Engineer: Which surface of the target does the binder cover?

Analyst: A helical face and the neighboring strands and loops of a polymerase beta nucleotidyltransferase domain-containing protein from the Bacteroidota/Chlorobiota group. Every structure and outcome here is computed, not measured.

Engineer: The target's sequence is MEVKQEILSKLIEYSNLVKKEFDVNKILLYGSYAKGTQRKDSDIDVAVILKSRDKSKKIEISKKLFLLAYKIESRIEPKCVLESELKNLEPASILSDILRNSE

The starting design, an 88-residue minibinder, is QVEEDEEDESAEELDRPFRRLARVLRRMLRRARSRRERREVKYLIEEFLEEDPFSERFERRLLRVVDKYGDGRIREIVEEAFAEARSQ

Backbone model:
């Protein structure tokens, strides 16, 4: 598994901006970048886990998460996850611990 | 009787079709080869973010740009995403 320092730096930047705007539980890396199987054009899959329980706002939140990713690193594909939905979300790799500890 | 009316915690939401369209738009922007193409895709992204991403009007505009610059596989993905959104 290899995640370059450049990608980690962009993920930290993204996480900081998201936390300024939303009440974040945690932000997790998953998918090919978490497994180290990514290609150059692979999306960087990021789960943004929010303390909110209001499912009706997921599209609105997802639009804002998309906009932030678009400005920082367009390969970042955010997934809006509510805390109540965590039962089915698999934990990400070691990088999720780094993202969690960055705040 | 165990039917589809049982609560499904994965939820029949617009989240997946939204993410599919977002991925298409990101791919189109990354692949754009001209300033005109990039501008048209950027306008679609702005509409996607500011208006109803599942409206028939947005679908027509997106498909028009896909037909102009994209390929048949992208068109199928877009059509499937809108079909999924409408089944919600």
């Amino acid at each position: 598994m290899e995640v370059k320092q450049e990608i980690l730096s962009k993920l930290i930047e993204y996480s900081n901006l998201v936390k300024k705007e939303f009440d974040v539980n945690k932000i997790l890396l998953y998918g090919s970048y978490a497994k180290g199987t990514q290609r150059k054009d692979s999306d960087i899959d990021v789960a943004v886990i929010l303390k909110s329980r209001d499912k009706s706002k997921k599209i609105e939140i997802s639009k804002k998460l998309f906009l932030l990713a678009y400005k920082i690193e367009s390969r970042i594909e955010p997934k809006c996850v509510l805390e109540s939905e965590l039962k089915n979300l698999e934990p990400a790799s070691i990088l999720s611990d780094i993202l969690r500890n960055s705040e | 009787q165990v039917e589809e009316d049982e609560e499904d915690e994965s939820a029949e939401e617009l989240d997946r079709p939204f993410r599919r369209l977002a991925r298409v738009l990101r791919r189109m922007l990354r692949r754009a080869r001209s300033r005109r193409e990039r501008r048209e895709v950027k306008y679609l992204i702005e509409e996607f973010l500011e208006e109803d991403p599942f409206s028939e009007r947005f679908e027509r505009r997106l498909l028009r740009v896909v037909d102009k610059y994209g390929d048949g596989r992208i068109r199928e993905i877009v059509e499937e995403a809108f079909a999924e959104a409408r089944s919600q």

Is there any binding benefit from lysine in place of the binder's Arg30, a first-helix residue that forms a salt bridge with target Asp43?

Analyst: No predicted benefit, no harm. Lysine keeps that bridge and hydrogen-bonds to the backbone of target Asp41, so either positive side chain seems to serve. Arg30 stays.

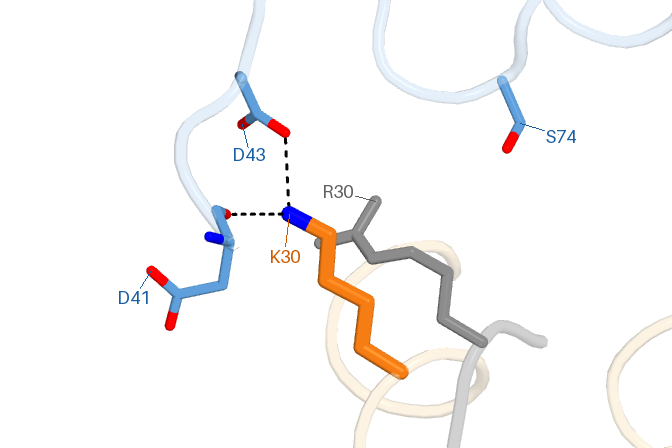
Lysine in place of Arg30 near target Asp41 and Asp43, with the old side chain gray, the new one orange and target residues blue. Throughout, dashed lines are the polar contacts of just the one model drawn; the discussion ignores those that don't recur across predictions.

Engineer: One turn back, Arg26 pairs with target Asp43, rests on Phe66 and bonds to Ser74's backbone. Does lysine in its place leave binding unchanged?

Analyst: Yes, essentially unchanged in the prediction. Lysine keeps the Phe66 and Ser74 contacts and pairs with target Glu77 instead, apparently an even trade. Arg26 stays.

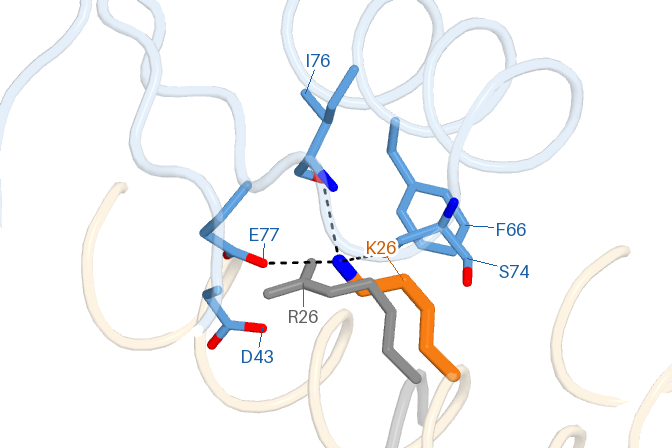
Lysine in place of Arg26, with target Asp43, Phe66, Ser74 and Glu77.

Engineer: Asp15, also on the first helix, only grazes target Lys58, Ile59, Ser62 and Lys79. Is phenylalanine in its place an upgrade?

Analyst: No, a predicted downgrade, so it is dropped. The mutant has no reliable docked position. Perhaps a large, greasy ring suits this mostly polar pocket poorly.

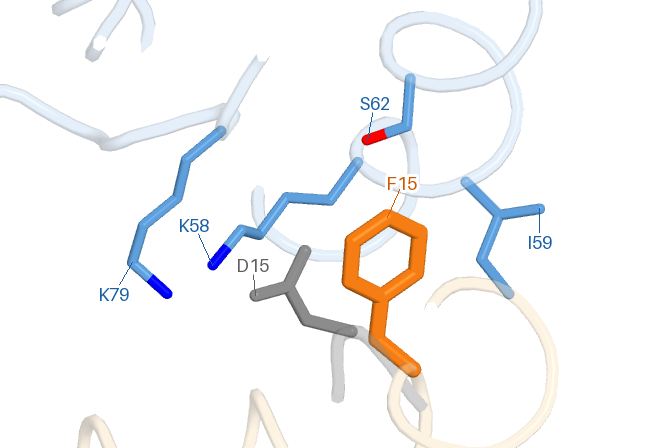
Phenylalanine in place of Asp15, with target Lys58, Ile59, Ser62 and Lys79.

Engineer: Second-helix Glu50 brushes target Lys63, and Pro53 in the following loop leans on it. Any benefit from aspartate in place of Glu50 with histidine in place of Pro53?

Analyst: Neither benefit nor harm is predicted. Histidine adds a hydrogen bond to Lys63, but aspartate makes no lasting contact, and binder Leu49 stops packing against that lysine. The changes may cancel, and neither is kept.

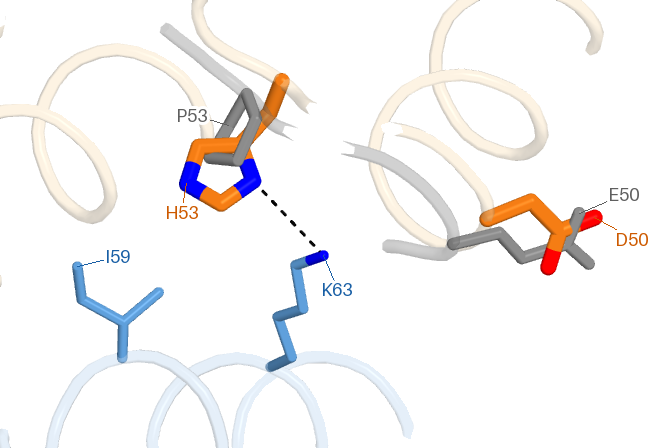
Histidine in place of Pro53 and aspartate in place of Glu50, with target Ile59 and Lys63.

Engineer: First-helix Arg19 lies against target Lys79, positive beside positive. Does leucine in its place leave binding unchanged?

Analyst: Yes, modelled binding is about level. Leucine removes the like-charge pairing and reaches target Phe66, but binder contacts with Ile59 and Tyr70 disappear, possibly offsetting that. Arg19 stays.

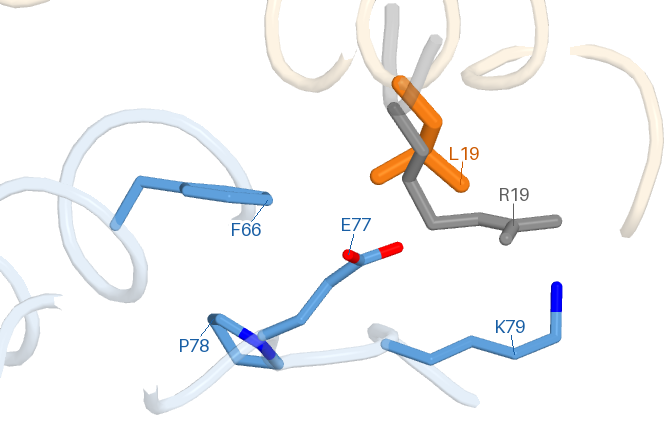
Leucine in place of Arg19, with target Phe66 and Lys79.

Engineer: Its neighbor Phe18 nestles against target Ile59, Ser62 and Lys63. Is lysine in its place an upgrade?

Analyst: No, a severe predicted downgrade, with no dependable binding arrangement. The ring probably anchors the helix, while lysine brings a positive charge beside Lys63. Phe18 stays.

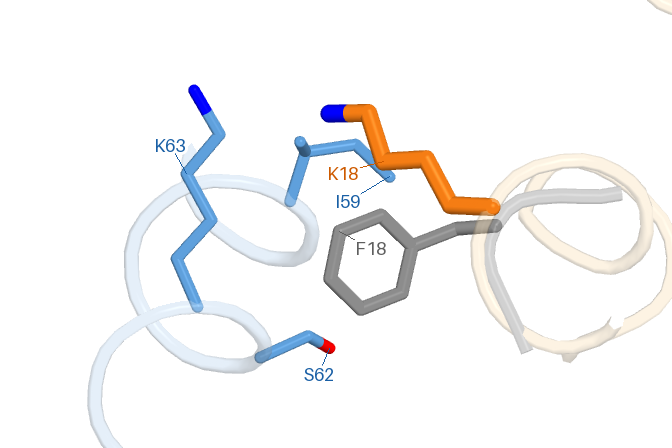
Lysine in place of Phe18, overlaid on the earlier design's pose, with target Ile59, Ser62 and Lys63.

Engineer: Back to the lightly touching Asp15 and to Arg19 beside target Lys79. Any benefit from histidine in place of Asp15 with glutamine in place of Arg19?

Analyst: Yes, a predicted benefit, making this the best design so far. Histidine lies against target Lys58 and Cys80 and hydrogen-bonds to Ser62, while uncharged glutamine bonds to Pro78's backbone. Polar groups that find partners plausibly help, though neither mutation can be credited alone.

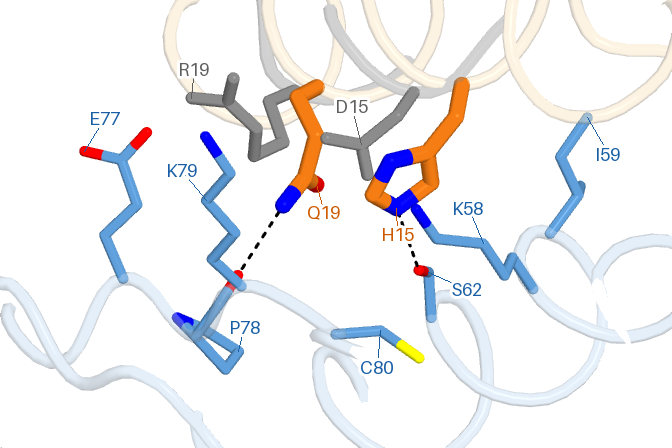
Histidine in place of Asp15 and glutamine in place of Arg19, with target Lys58, Ser62, Pro78 and Cys80.

Engineer: On that design's first helix, Asp8 touches target Lys55, and Arg23 forms salt bridges with Asp43 and Glu77. Does asparagine in place of Asp8, with glutamine in place of Arg23, leave binding unchanged?

Analyst: No, predicted binding goes down, and both are dropped. Asparagine bonds to target Ser56, while glutamine still touches Glu77 but cannot form salt bridges. Lost charge pairing is a likely cause, though the mutations aren't separated.

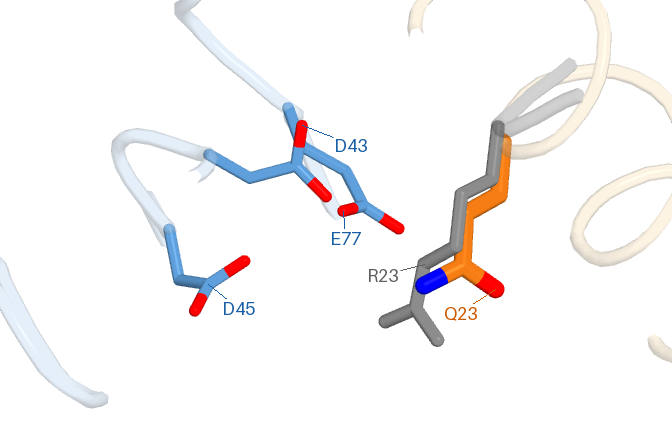
Glutamine in place of Arg23, with target Asp43 and Glu77.

Engineer: Second-helix Leu49 sits on target Lys63, Phe66 and Leu67, near Phe18's site at Ile59 and Ser62. Is glutamine in place of Phe18, with isoleucine in place of Leu49, an upgrade?

Analyst: No, a large computed downgrade, without a trustworthy pose. Neither is kept. Given the lysine result, I suspect the missing ring, but isoleucine may contribute.

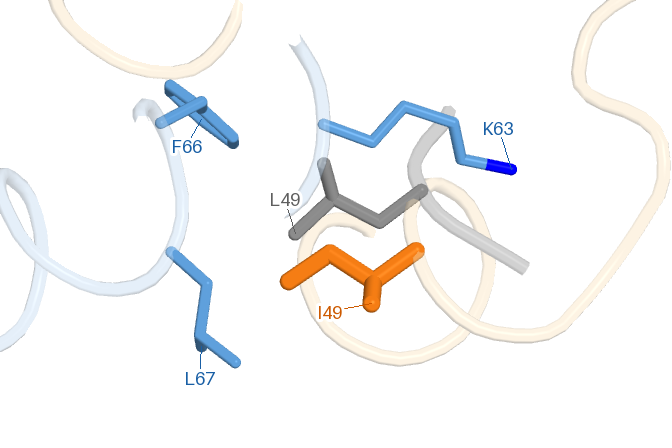
Isoleucine in place of Leu49, with target Lys63, Phe66 and Leu67.

Engineer: First-helix Pro17 has no consistent contact with the target. Any benefit from valine in its place?

Analyst: Yes, a predicted benefit, and it joins the best design so far. Valine makes no steady contact either, but binder His15 and Phe54 now reach target Ile59, and Gln19 bonds to Ser62. Proline lacks the backbone hydrogen a helix needs, so replacing it may seat the helix better.

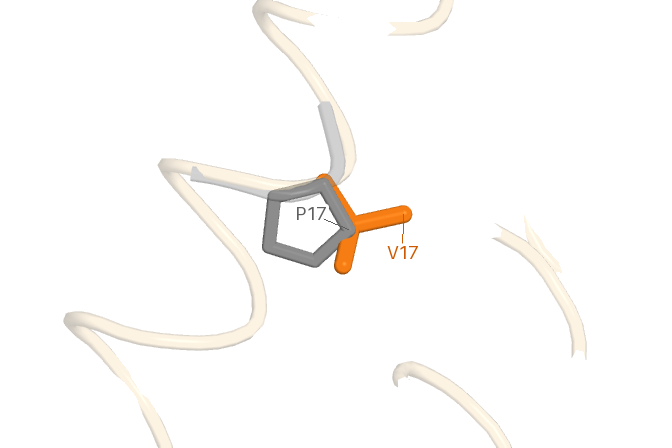
Valine in place of Pro17, with no target residue near enough to draw.

Engineer: The binder's Lys42, on the second helix, skims target Tyr70. Does arginine in its place leave binding unchanged?

Analyst: Yes, about the same by prediction. Arginine also just skims the ring, so this conservative swap presumably offers nothing new. Lys42 stays.

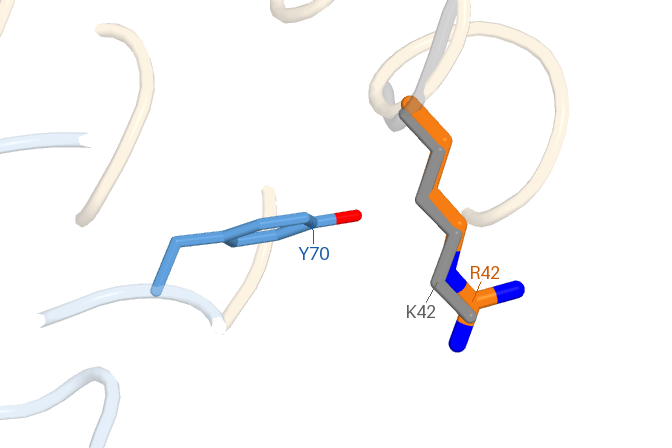
Arginine in place of Lys42, with target Tyr70.

Engineer: His15 now contacts target Lys58, Ile59 and Ser62, and Pro53 still leans on Lys63. Is glutamate in place of His15, with alanine in place of Pro53, an upgrade?

Analyst: No, a predicted downgrade, so both are dropped. Glutamate keeps Lys58 and Ser62 but loses Ile59, and alanine hardly reaches Lys63. Binder Phe18 also leaves Ile59, and Glu12 loses its bridge to target Lys58. Thinner packing from either mutation could be responsible.

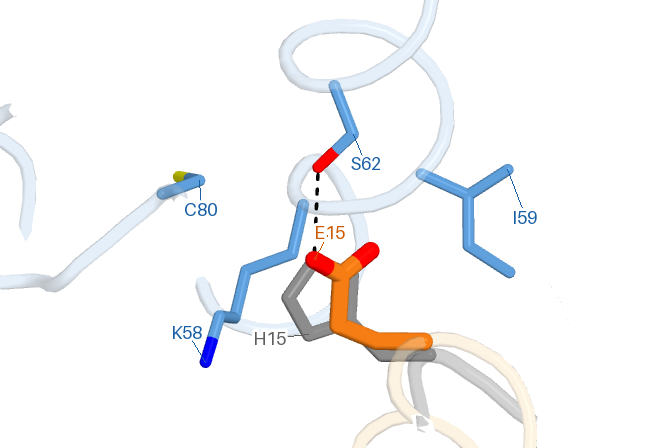
Glutamate in place of His15, with target Lys58, Ile59 and Ser62.

Engineer: Phe18 covers target Ile59, Ser62 and Lys63, while Leu49 covers Lys63, Phe66 and Leu67. Any benefit from leucine in place of Phe18 with glutamine in place of Leu49?

Analyst: None. The pair is a major predicted liability and is discarded. Leucine loses Ser62, and glutamine gives up Phe66 while adding a bond to Lys63's backbone. A smaller anchor and a polar group on a greasy patch could both hurt.

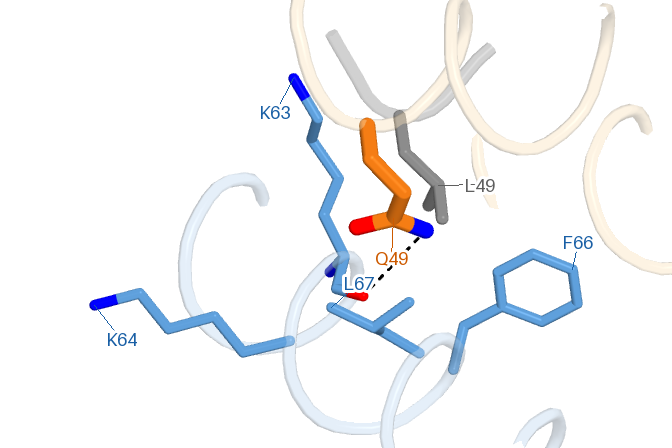
Glutamine in place of Leu49, with target Lys63, Phe66 and Leu67.

Engineer: Does valine alone in place of Leu49, on that same Lys63, Phe66 and Leu67 patch, leave binding unchanged?

Analyst: Yes, the computed binding holds roughly steady, although valine touches only Phe66. A smaller nonpolar residue seems sufficient, which casts more suspicion on position 18 in those double mutants. Leu49 stays.

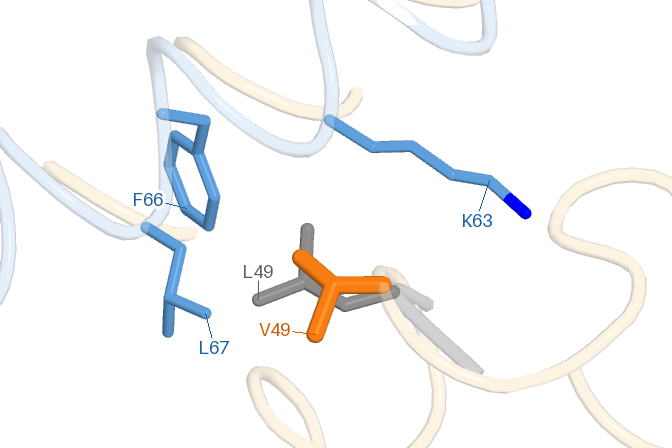
Valine in place of Leu49, with target Lys63, Phe66 and Leu67.

Engineer: Arg30 now meets target Asp41, Asp43 and Arg75, and the backbone of loop residue Glu51 bonds to Lys63. Is tyrosine in place of both Arg30 and Glu51 an upgrade?

Analyst: No, more of a predicted sidegrade, and neither is kept. Tyr30 retains those partners, with a hydrogen bond replacing the Asp43 salt bridge. Tyr51 keeps the backbone bond, which probably depends little on the side chain.

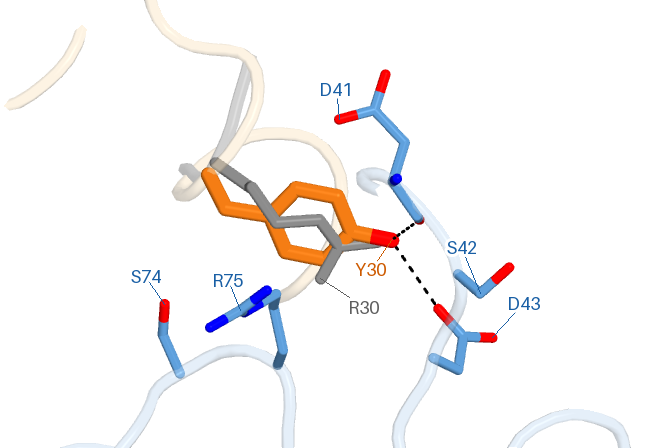
Tyrosine in place of Arg30, with target Asp41, Asp43 and Arg75.

Engineer: Any benefit from asparagine in place of Arg30, which still holds target Asp41, Asp43 and Arg75?

Analyst: Yes, a predicted benefit, and it is kept. Asparagine switches to target Ser74, bonding to both its backbone and side chain. Binder Arg26 now packs against target Asp43, and Lys42 against Tyr70. A short amide may fit this loop more snugly than arginine, lysine or tyrosine.

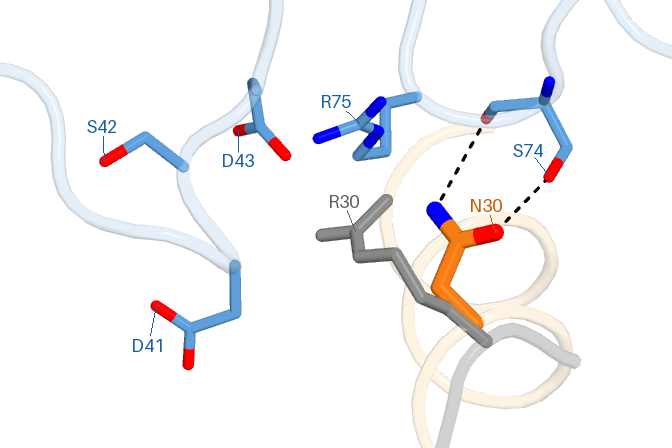
Asparagine in place of Arg30, with target Asp41, Asp43, Ser74 and Arg75.

Engineer: Which design comes out best overall?

Analyst: The one carrying His15, Val17, Gln19 and Asn30. It has a confidently modelled interface and is predicted to bind far better than the start. Its sequence is QVEEDEEDESAEELHRVFQRLARVLRRMLNRARSRRERREVKYLIEEFLEEDPFSERFERRLLRVVDKYGDGRIREIVEEAFAEARSQ

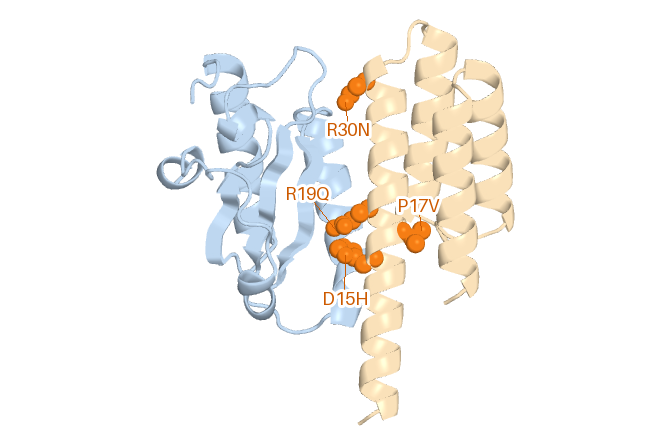
The final complex, with the target pale blue, the binder pale orange and side chains that differ from the start as orange spheres.

Engineer: So what does this target want from a binder?

Analyst: The predictions favor nonpolar cover for its helical face: binder Phe18 against target Ile59, Ser62 and Lys63, and binder Ala22, Leu29, Ile45, Phe48 and Leu49 over target Phe66 and Tyr70. Position 49 tolerates valine. They also favor positive side chains at binder positions 23 and 26, which with Arg27 face target Asp43 and Glu77.

Around that core, they favor histidine at 15 together with glutamine at 19, asparagine at 30 for target Ser74, and valine over proline at 17. They argue against phenylalanine at 15 and, less certainly, against glutamate there or losing the charge at 23. Above all, they argue against replacing Phe18, since every mutant lacking it fares far worse.